Interviewer: The target is ribosomal protein L37AE/L43A from Hyphomicrobiales, possibly one domain of it.

Target sequence: MNADDTITCPRCRQGLVIPVKVKRTGEVIYLCEECEAVWFSPDTIDYATFNYFNLYMERLGLPDSWAELERIQR

Starting nanobody, numbered sequentially: QVQLQESGGGLEQPGGSLRLSCATSGVIFSRYKLGWYRQAPGKQRELVATFNRAGDTIYADFVEGRFTISRDNAKNTVYLQMNGLRPEDTAVYYCHAVYRYGRLFSDEEYWGQGTQVTVSS

Backbone model:
Amino acid sequence: MNADDTITCPRCRQGLVIPVKVKRTGEVIYLCEECEAVWFSPDTIDYATFNYFNLYMERLGLPDSWAELERIQR
Amino acid sequence: QVQLQESGGGLEQPGGSLRLSCATSGVIFSRYKLGWYRQAPGKQRELVATFNRAGDTIYADFVEGRFTISRDNAKNTVYLQMNGLRPEDTAVYYCHAVYRYGRLFSDEEYWGQGTQVTVSS
């Protein structure tokens, strides 16, 4: 099932961190499905180094919507 | 059916305080992201504060520790305590709820009608 390298979110410890692509920018981010913490590479997924999805999307001028994302398959 | 109703807005002086309330119906707090946005005249609607599903609180940078989001699950109500008010906080404040359909990468979004906050100079 998981071809993705998913991990338990180190921030909230409740969700999985999944790789997704922002459709309009092509940027790959690592997103917790529960707390919506965002990292920009798997090497940086850590309790102390994160952004939140809504703030990240707002900085890009894009809606806070998962319709803006696509699944990354391996 | 999800409904969101804001109250608690009004006119304040700089440095003053207001507490906004958002009464919700049809919302299960553990399954919805809940929060507050605001829209000042001539500006785009912007994030103020949210609860995510994990219970984290997320604040926009401009809040600078002045506002606190909270919730009362028994009353189905979300609050925004606003302290240290400034004239630039003048805006319509909107309650916002999102349900994420993770497997579909889609959302359902709900907005209240808004409550006016005015901070005089």
């Amino acid at each position: 099932m998981n071809a993705d390298d998913t991990i338990t979110c180190p921030r909230c410890r409740q969700g999985l961190v999944i790789p997704v692509k922002v459709k309009r920018t092509g940027e790959v981010i690592y997103l917790c499905e529960e707390c919506e913490a965002v990292w920009f590479s798997p090497d940086t997924i850590d309790y102390a180094t994160f952004n939140y999805f809504n703030l990240y999307m707002e900085r890009l001028g894009l809606p806070d919507s998962w319709a803006e994302l696509e699944r990354i398959q391996r | 059916q999800v409904q969101l109703q804001e109250s608690g807005g009004g006119l304040e002086q700089p440095g003053g305080s207001l507490r906004l309330s958002c009464a919700t119906s049809g919302v299960i707090f553990s399954r919805y992201k809940l929060g507050w946005y605001r829209q000042a005249p001539g500006k785009q609607r912007e994030l103020v504060a949210t609860f995510n599903r994990a219970g984290d609180t997320i604040y926009a940078d401009f809040v600078e520790g002045r506002f606190t989001i909270s919730r009362d699950n028994a009353k189905n109500t979300v609050y925004l305590q606003m302290n240290g008010l400034r004239p630039e906080d003048t805006a319509v404040y909107y309650c916002h709820a999102v349900y994420r359909y993770g497997r579909l990468f889609s959302d359902e979004e709900y907005w209240g009608q808004g409550t006016q906050v005015t901070v005089s100079s």

Designer: All structures and outcomes here are computed predictions, and no binding has been measured.

Interviewer: What does Y59G+F105Y do?

Designer: It is expected to reduce affinity greatly, and the mutant cannot be placed reliably. Binder Tyr59 in CDR2 only grazes target Leu55, while Phe105 in CDR3 rests against target Val20, Leu69, Glu70 and Arg71. An added hydroxyl might suit that partly greasy patch poorly, or glycine might loosen CDR2.

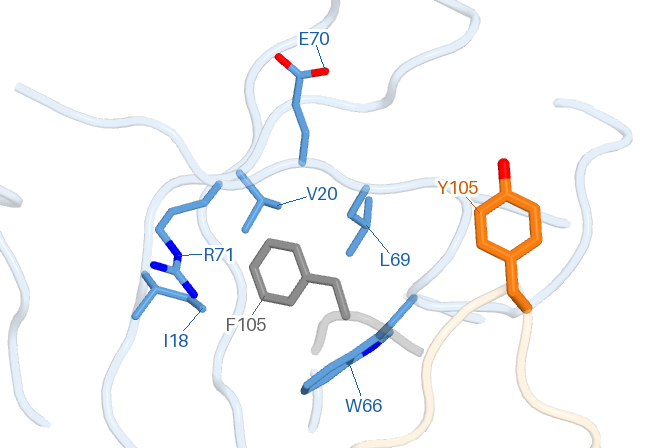
F105Y overlaid on the earlier pose near target Val20, Leu69 and Arg71, with the old side chain gray, the new one orange and target residues blue. These views use one predicted model apiece and draw its polar contacts as dashes; the description keeps to bonds found in a majority of the models.

Interviewer: And R100W+G102W, both in CDR3?

Designer: That is expected to be a much weaker binder, with no dependable pose. Binder Arg100 forms salt bridges with target Glu36 and Asp64, hydrogen-bonds to the Asp64 backbone and leans on Trp66, which binder Gly102 just brushes. Tryptophan cannot replace that charge, and the added bulk may also crowd the loop.

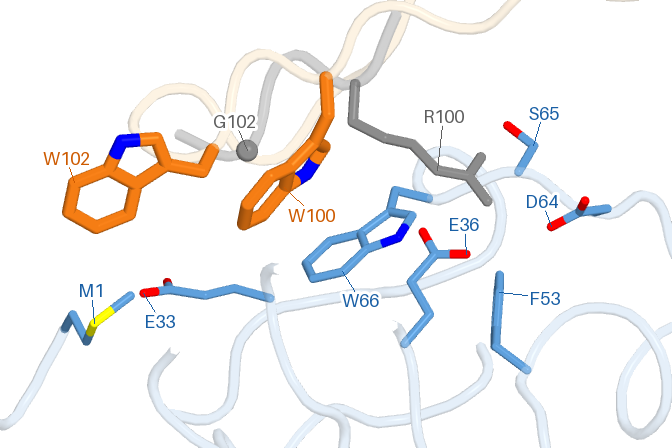
R100W+G102W with target Glu36, Asp64 and Trp66.

Interviewer: What about F105L alone?

Designer: It is expected to enhance affinity, making this the best design so far. Leucine keeps the contacts with target Leu69, Glu70 and Arg71 and the backbone hydrogen bond to Ala67, trading Val20 for Trp66. Binder Gly102 gains a backbone hydrogen bond to target Arg71, while binder Asp107 stops packing against Trp66. A smaller hydrophobic side chain may let the loop settle differently.

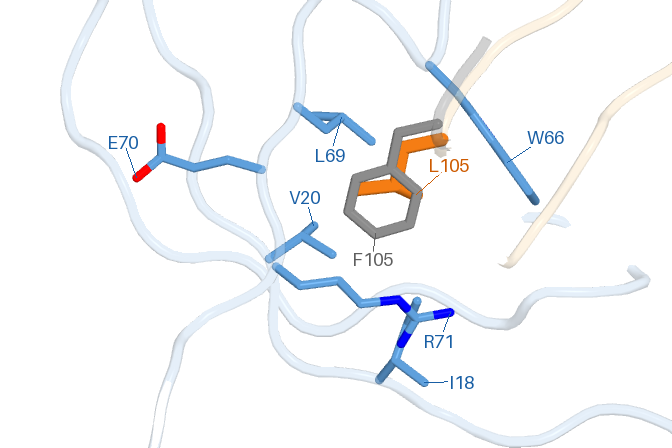
F105L with target Val20, Trp66, Leu69 and Arg71.

Interviewer: How does R100S fare on that background?

Designer: Affinity is expected to fall sharply, and the binding position becomes uncertain. Serine is too short and lacks the charge to pair with target Glu36 and Asp64. As the only edit, it points to a real dependence on binder Arg100.

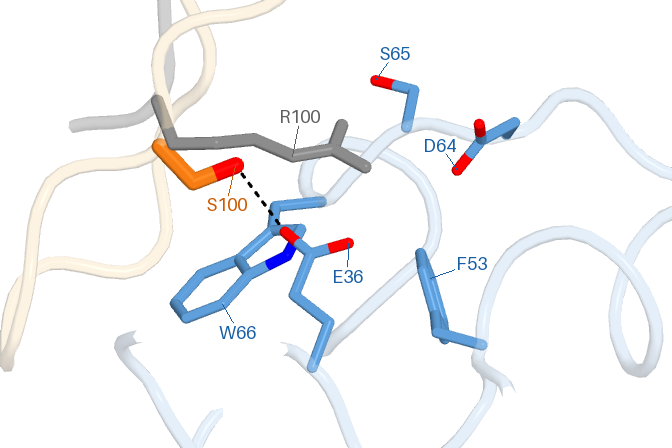
R100S with target Glu36, Asp64 and Trp66.

Interviewer: And I58V+R100K?

Designer: We expect a far weaker binder, without a trustworthy pose. Lysine keeps the charge but lacks arginine's flat, multi-donor tip, which may be needed at target Glu36 and Asp64. However, valine also shortens binder Ile58, a CDR2 residue lying against target Tyr52 and Leu55, so either edit could be responsible.

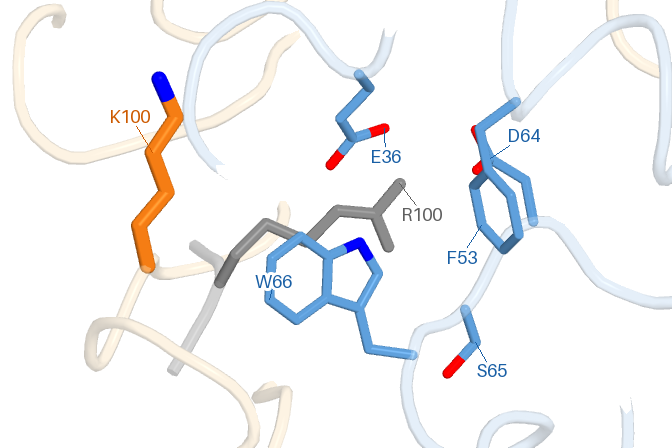
R100K with target Glu36, Asp64 and Trp66.

Interviewer: What happens with L105S?

Designer: This edit is expected to reduce affinity severely, leaving no well-defined complex. Binder Leu105 covers target Trp66, Leu69, Glu70 and Arg71, and small, polar serine probably cannot supply that nonpolar packing.

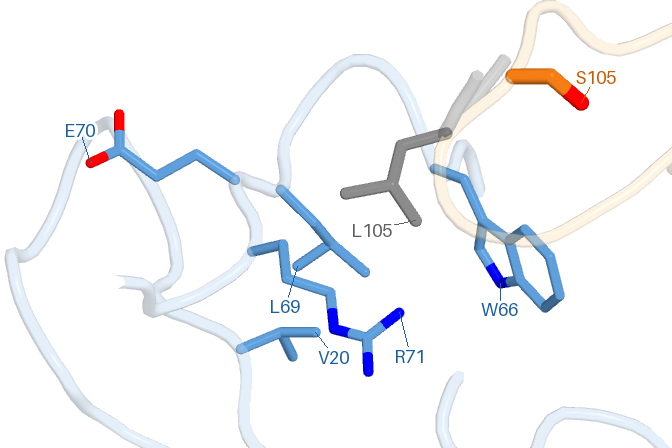
L105S with target Trp66, Leu69, Glu70 and Arg71.

Interviewer: How about G102S+L105F?

Designer: Affinity is expected to stay about the same, so the best design so far stands. The restored phenylalanine keeps leucine's packing partners and also reaches target Ile18 and Val20. Binder Ser102 meets target Trp66 but loses glycine's backbone bond to Arg71. The changes may offset each other.

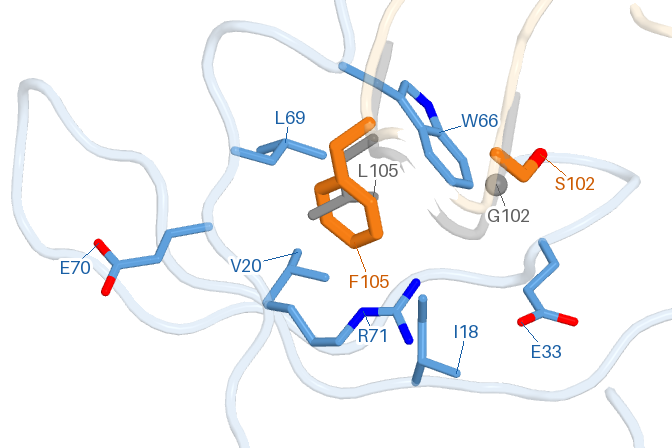
G102S+L105F with target Ile18, Val20, Trp66 and Arg71.

Interviewer: What is predicted for A54F+R100Y?

Designer: It is expected to be a much weaker binder, and its placement is unresolved. Tyrosine removes the charge facing target Glu36 and Asp64. In CDR2, phenylalanine might also be too large where binder Ala54 touches target Cys35, though that edit is not isolated.

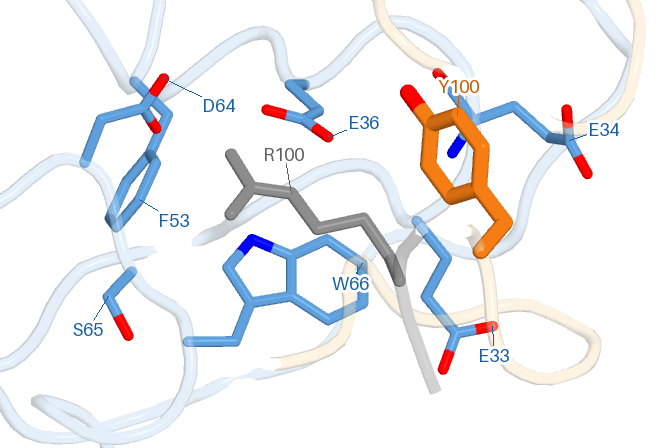
R100Y overlaid on the earlier pose near target Glu36, Asp64 and Trp66.

Interviewer: And R53H+D107V?

Designer: The pair is expected to reduce affinity heavily, with no convincing docked structure. Binder Arg53 in CDR2 makes a salt bridge with target Glu34, which mostly neutral histidine would struggle to keep. Binder Asp107 in CDR3 hydrogen-bonds to target Ser65 and the Trp66 backbone, which valine's side chain cannot do. Either loss could matter.

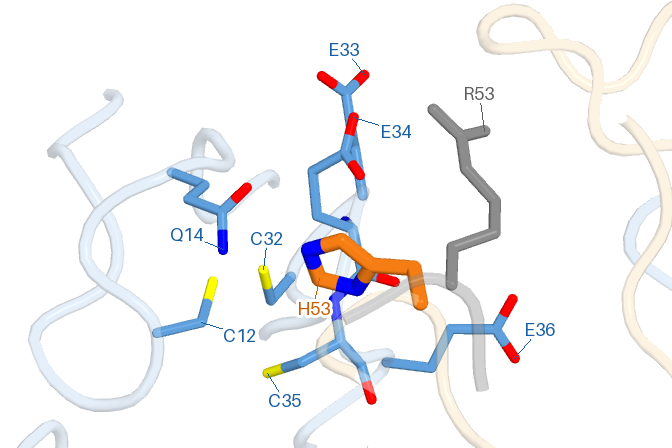
R53H overlaid on the earlier pose near target Glu33, Glu34 and Cys35.

Interviewer: What does L104T+E108D do in CDR3?

Designer: It is expected to be a stronger binder, and becomes the best design so far. Neither original residue touches the target consistently. Afterwards, binder Thr104 only skims target Arg71 and binder Asp108 still has no lasting partner, so the contacts do not explain the gain.

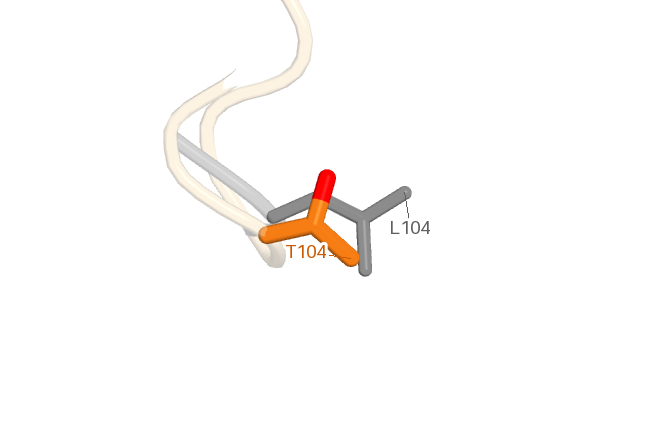
L104T, with no target residue close enough to be drawn.

Interviewer: How does A54V+G102P compare with that?

Designer: It is expected to enhance affinity, and both edits carry forward. Binder Val54 keeps alanine's contacts with target Cys12 and Cys35 and adds Glu34. Binder Pro102 retains the backbone bond to target Arg71 and now nestles against Glu33 and Trp66. Elsewhere, binder Lys33 and Asp107 gain packing against target Glu36 and Trp66 respectively, while binder Asn52 loses its packing on Cys35. A snugger fit or a stiffer CDR3 could contribute, but neither edit can be credited alone.

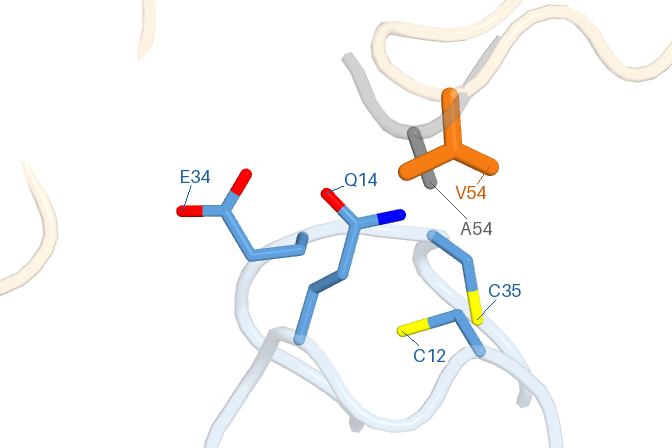
A54V with target Cys12, Glu34 and Cys35.

Interviewer: And R100A+P102I?

Designer: A large drop in affinity is expected. Binder Ala100 still touches target Trp66, but the salt bridges to Glu36 and Asp64 and the bond to the Asp64 backbone disappear. Isoleucine preserves proline's contacts, so losing arginine is the likelier cause, consistent with R100S.

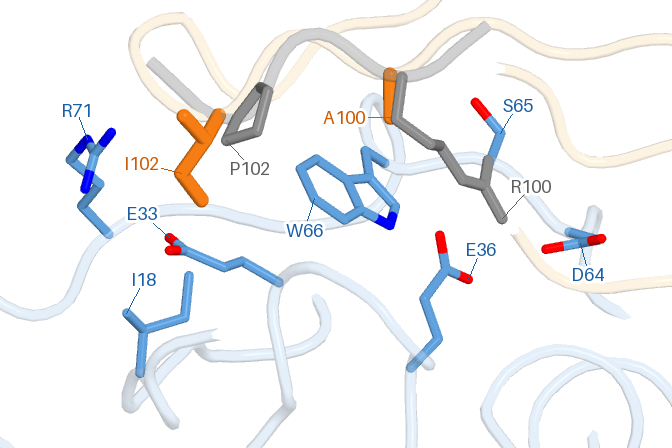
R100A+P102I with target Glu33, Glu36, Asp64 and Trp66.

Interviewer: What about P102K+R103G?

Designer: It is expected to bind about as well, and is not carried forward. Binder Lys102 keeps proline's contacts and adds a salt bridge to target Glu34, while binder Asp107 loses its packing against target Trp66. Binder position 103 hardly meets target Arg71 as either arginine or glycine. Extra loop flexibility might cancel any benefit from the new charge pair.

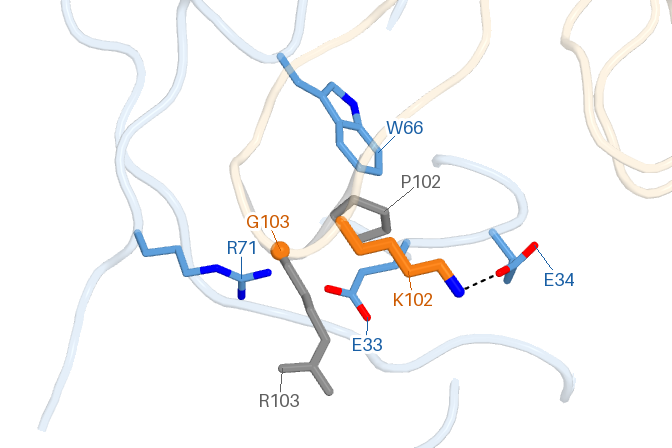
P102K+R103G with target Glu33, Glu34, Trp66 and Arg71.

Interviewer: How does I58F+L105N fare?

Designer: This mutant is expected to be a far weaker binder. Binder Asn105 hydrogen-bonds to the target backbone at Ala67 and Leu69 but gives up leucine's packing. Binder Phe58 keeps target Tyr52 and loses Leu55, and framework Leu47 loses its hold on target Asn54 and Glu58. Lost packing in either region could explain the result.

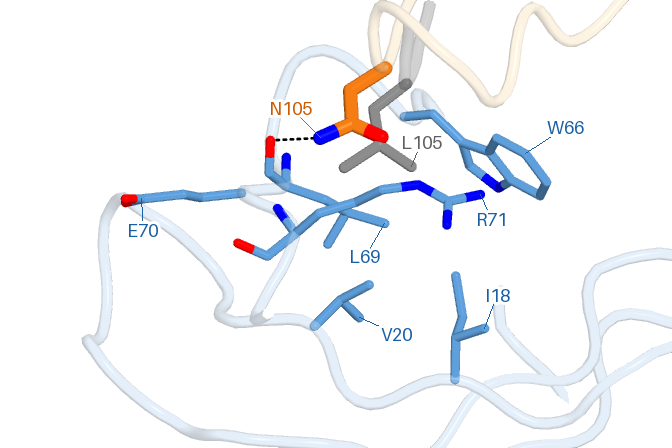
L105N with target Trp66, Leu69, Glu70 and Arg71.

Interviewer: And K33A+L105K?

Designer: We expect it to reduce affinity greatly, and no reliable arrangement emerges. Alanine removes the salt bridges from binder Lys33 in CDR1 to target Glu36 and Asp64. Lysine at binder position 105 would bring a charge to the patch around target Trp66 and Leu69, near the positive Arg71. Both are plausible causes.

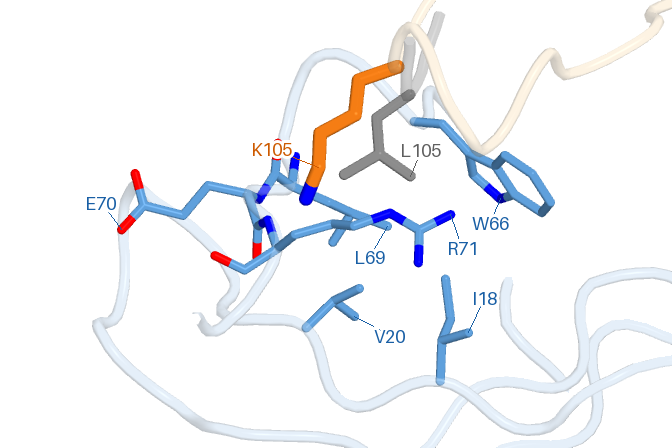
L105K overlaid on the earlier pose near target Trp66, Leu69 and Arg71.

Interviewer: What does L105E do?

Designer: It is expected to be a much weaker binder. Glutamate touches target Arg71 and hydrogen-bonds to its backbone, with a backbone bond to Ala67 too, but it loses Trp66, Leu69 and Glu70. Binder Pro102 also loses its bond to Arg71. Polar contacts apparently cannot replace hydrophobic packing here.

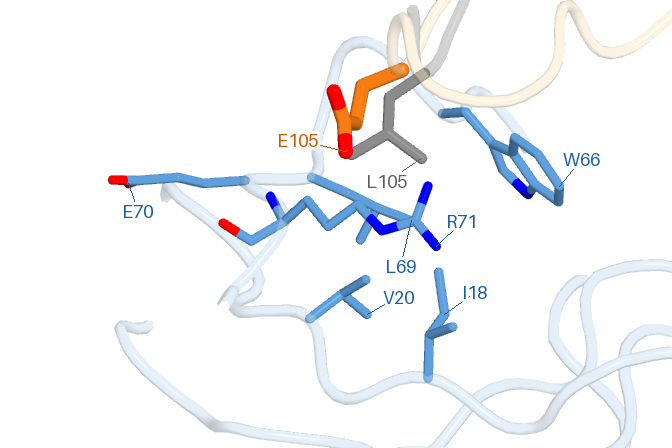
L105E with target Trp66, Leu69, Glu70 and Arg71.

Interviewer: Which design is best overall?

Designer: The one carrying A54V+G102P+L104T+F105L+E108D. It is expected to be a much stronger binder than the starting nanobody, and its interface is predicted with confidence.

Final sequence: QVQLQESGGGLEQPGGSLRLSCATSGVIFSRYKLGWYRQAPGKQRELVATFNRVGDTIYADFVEGRFTISRDNAKNTVYLQMNGLRPEDTAVYYCHAVYRYPRTLSDDEYWGQGTQVTVSS

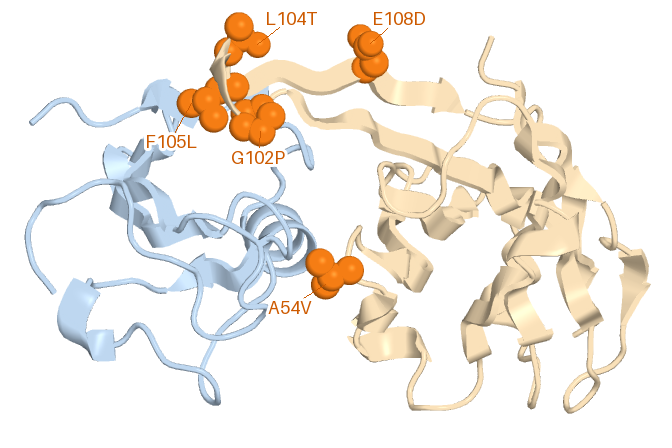
The final complex, with the target pale blue, the binder pale orange and the side chains that differ from the start as orange spheres.

Interviewer: What does this target want from a binder?

Designer: The predictions favor positive charge facing target Glu36 and Asp64, supplied by binder Arg100 and Lys33, and a hydrophobic side chain at binder position 105 against target Trp66, Leu69 and Arg71. Leucine serves well there, and phenylalanine is workable. Single edits support Arg100 and Leu105 most directly.

With evidence only from paired edits, they also favor compact nonpolar residues at the binder's Val54, beside target Cys12 and Cys35, and Pro102, beside target Trp66. The same caution applies to keeping binder Arg53 for target Glu34, Ile58 for target Tyr52 and Leu55, and Asp107 for target Ser65 and Trp66. Binder Asp56 pairs with target Arg11 but is never varied, and the benefit of Thr104 with Asp108 remains unexplained.

The predictions argue against replacing Arg100, putting a polar or charged residue at position 105, or assuming that an extra hydrogen bond or salt bridge means tighter binding.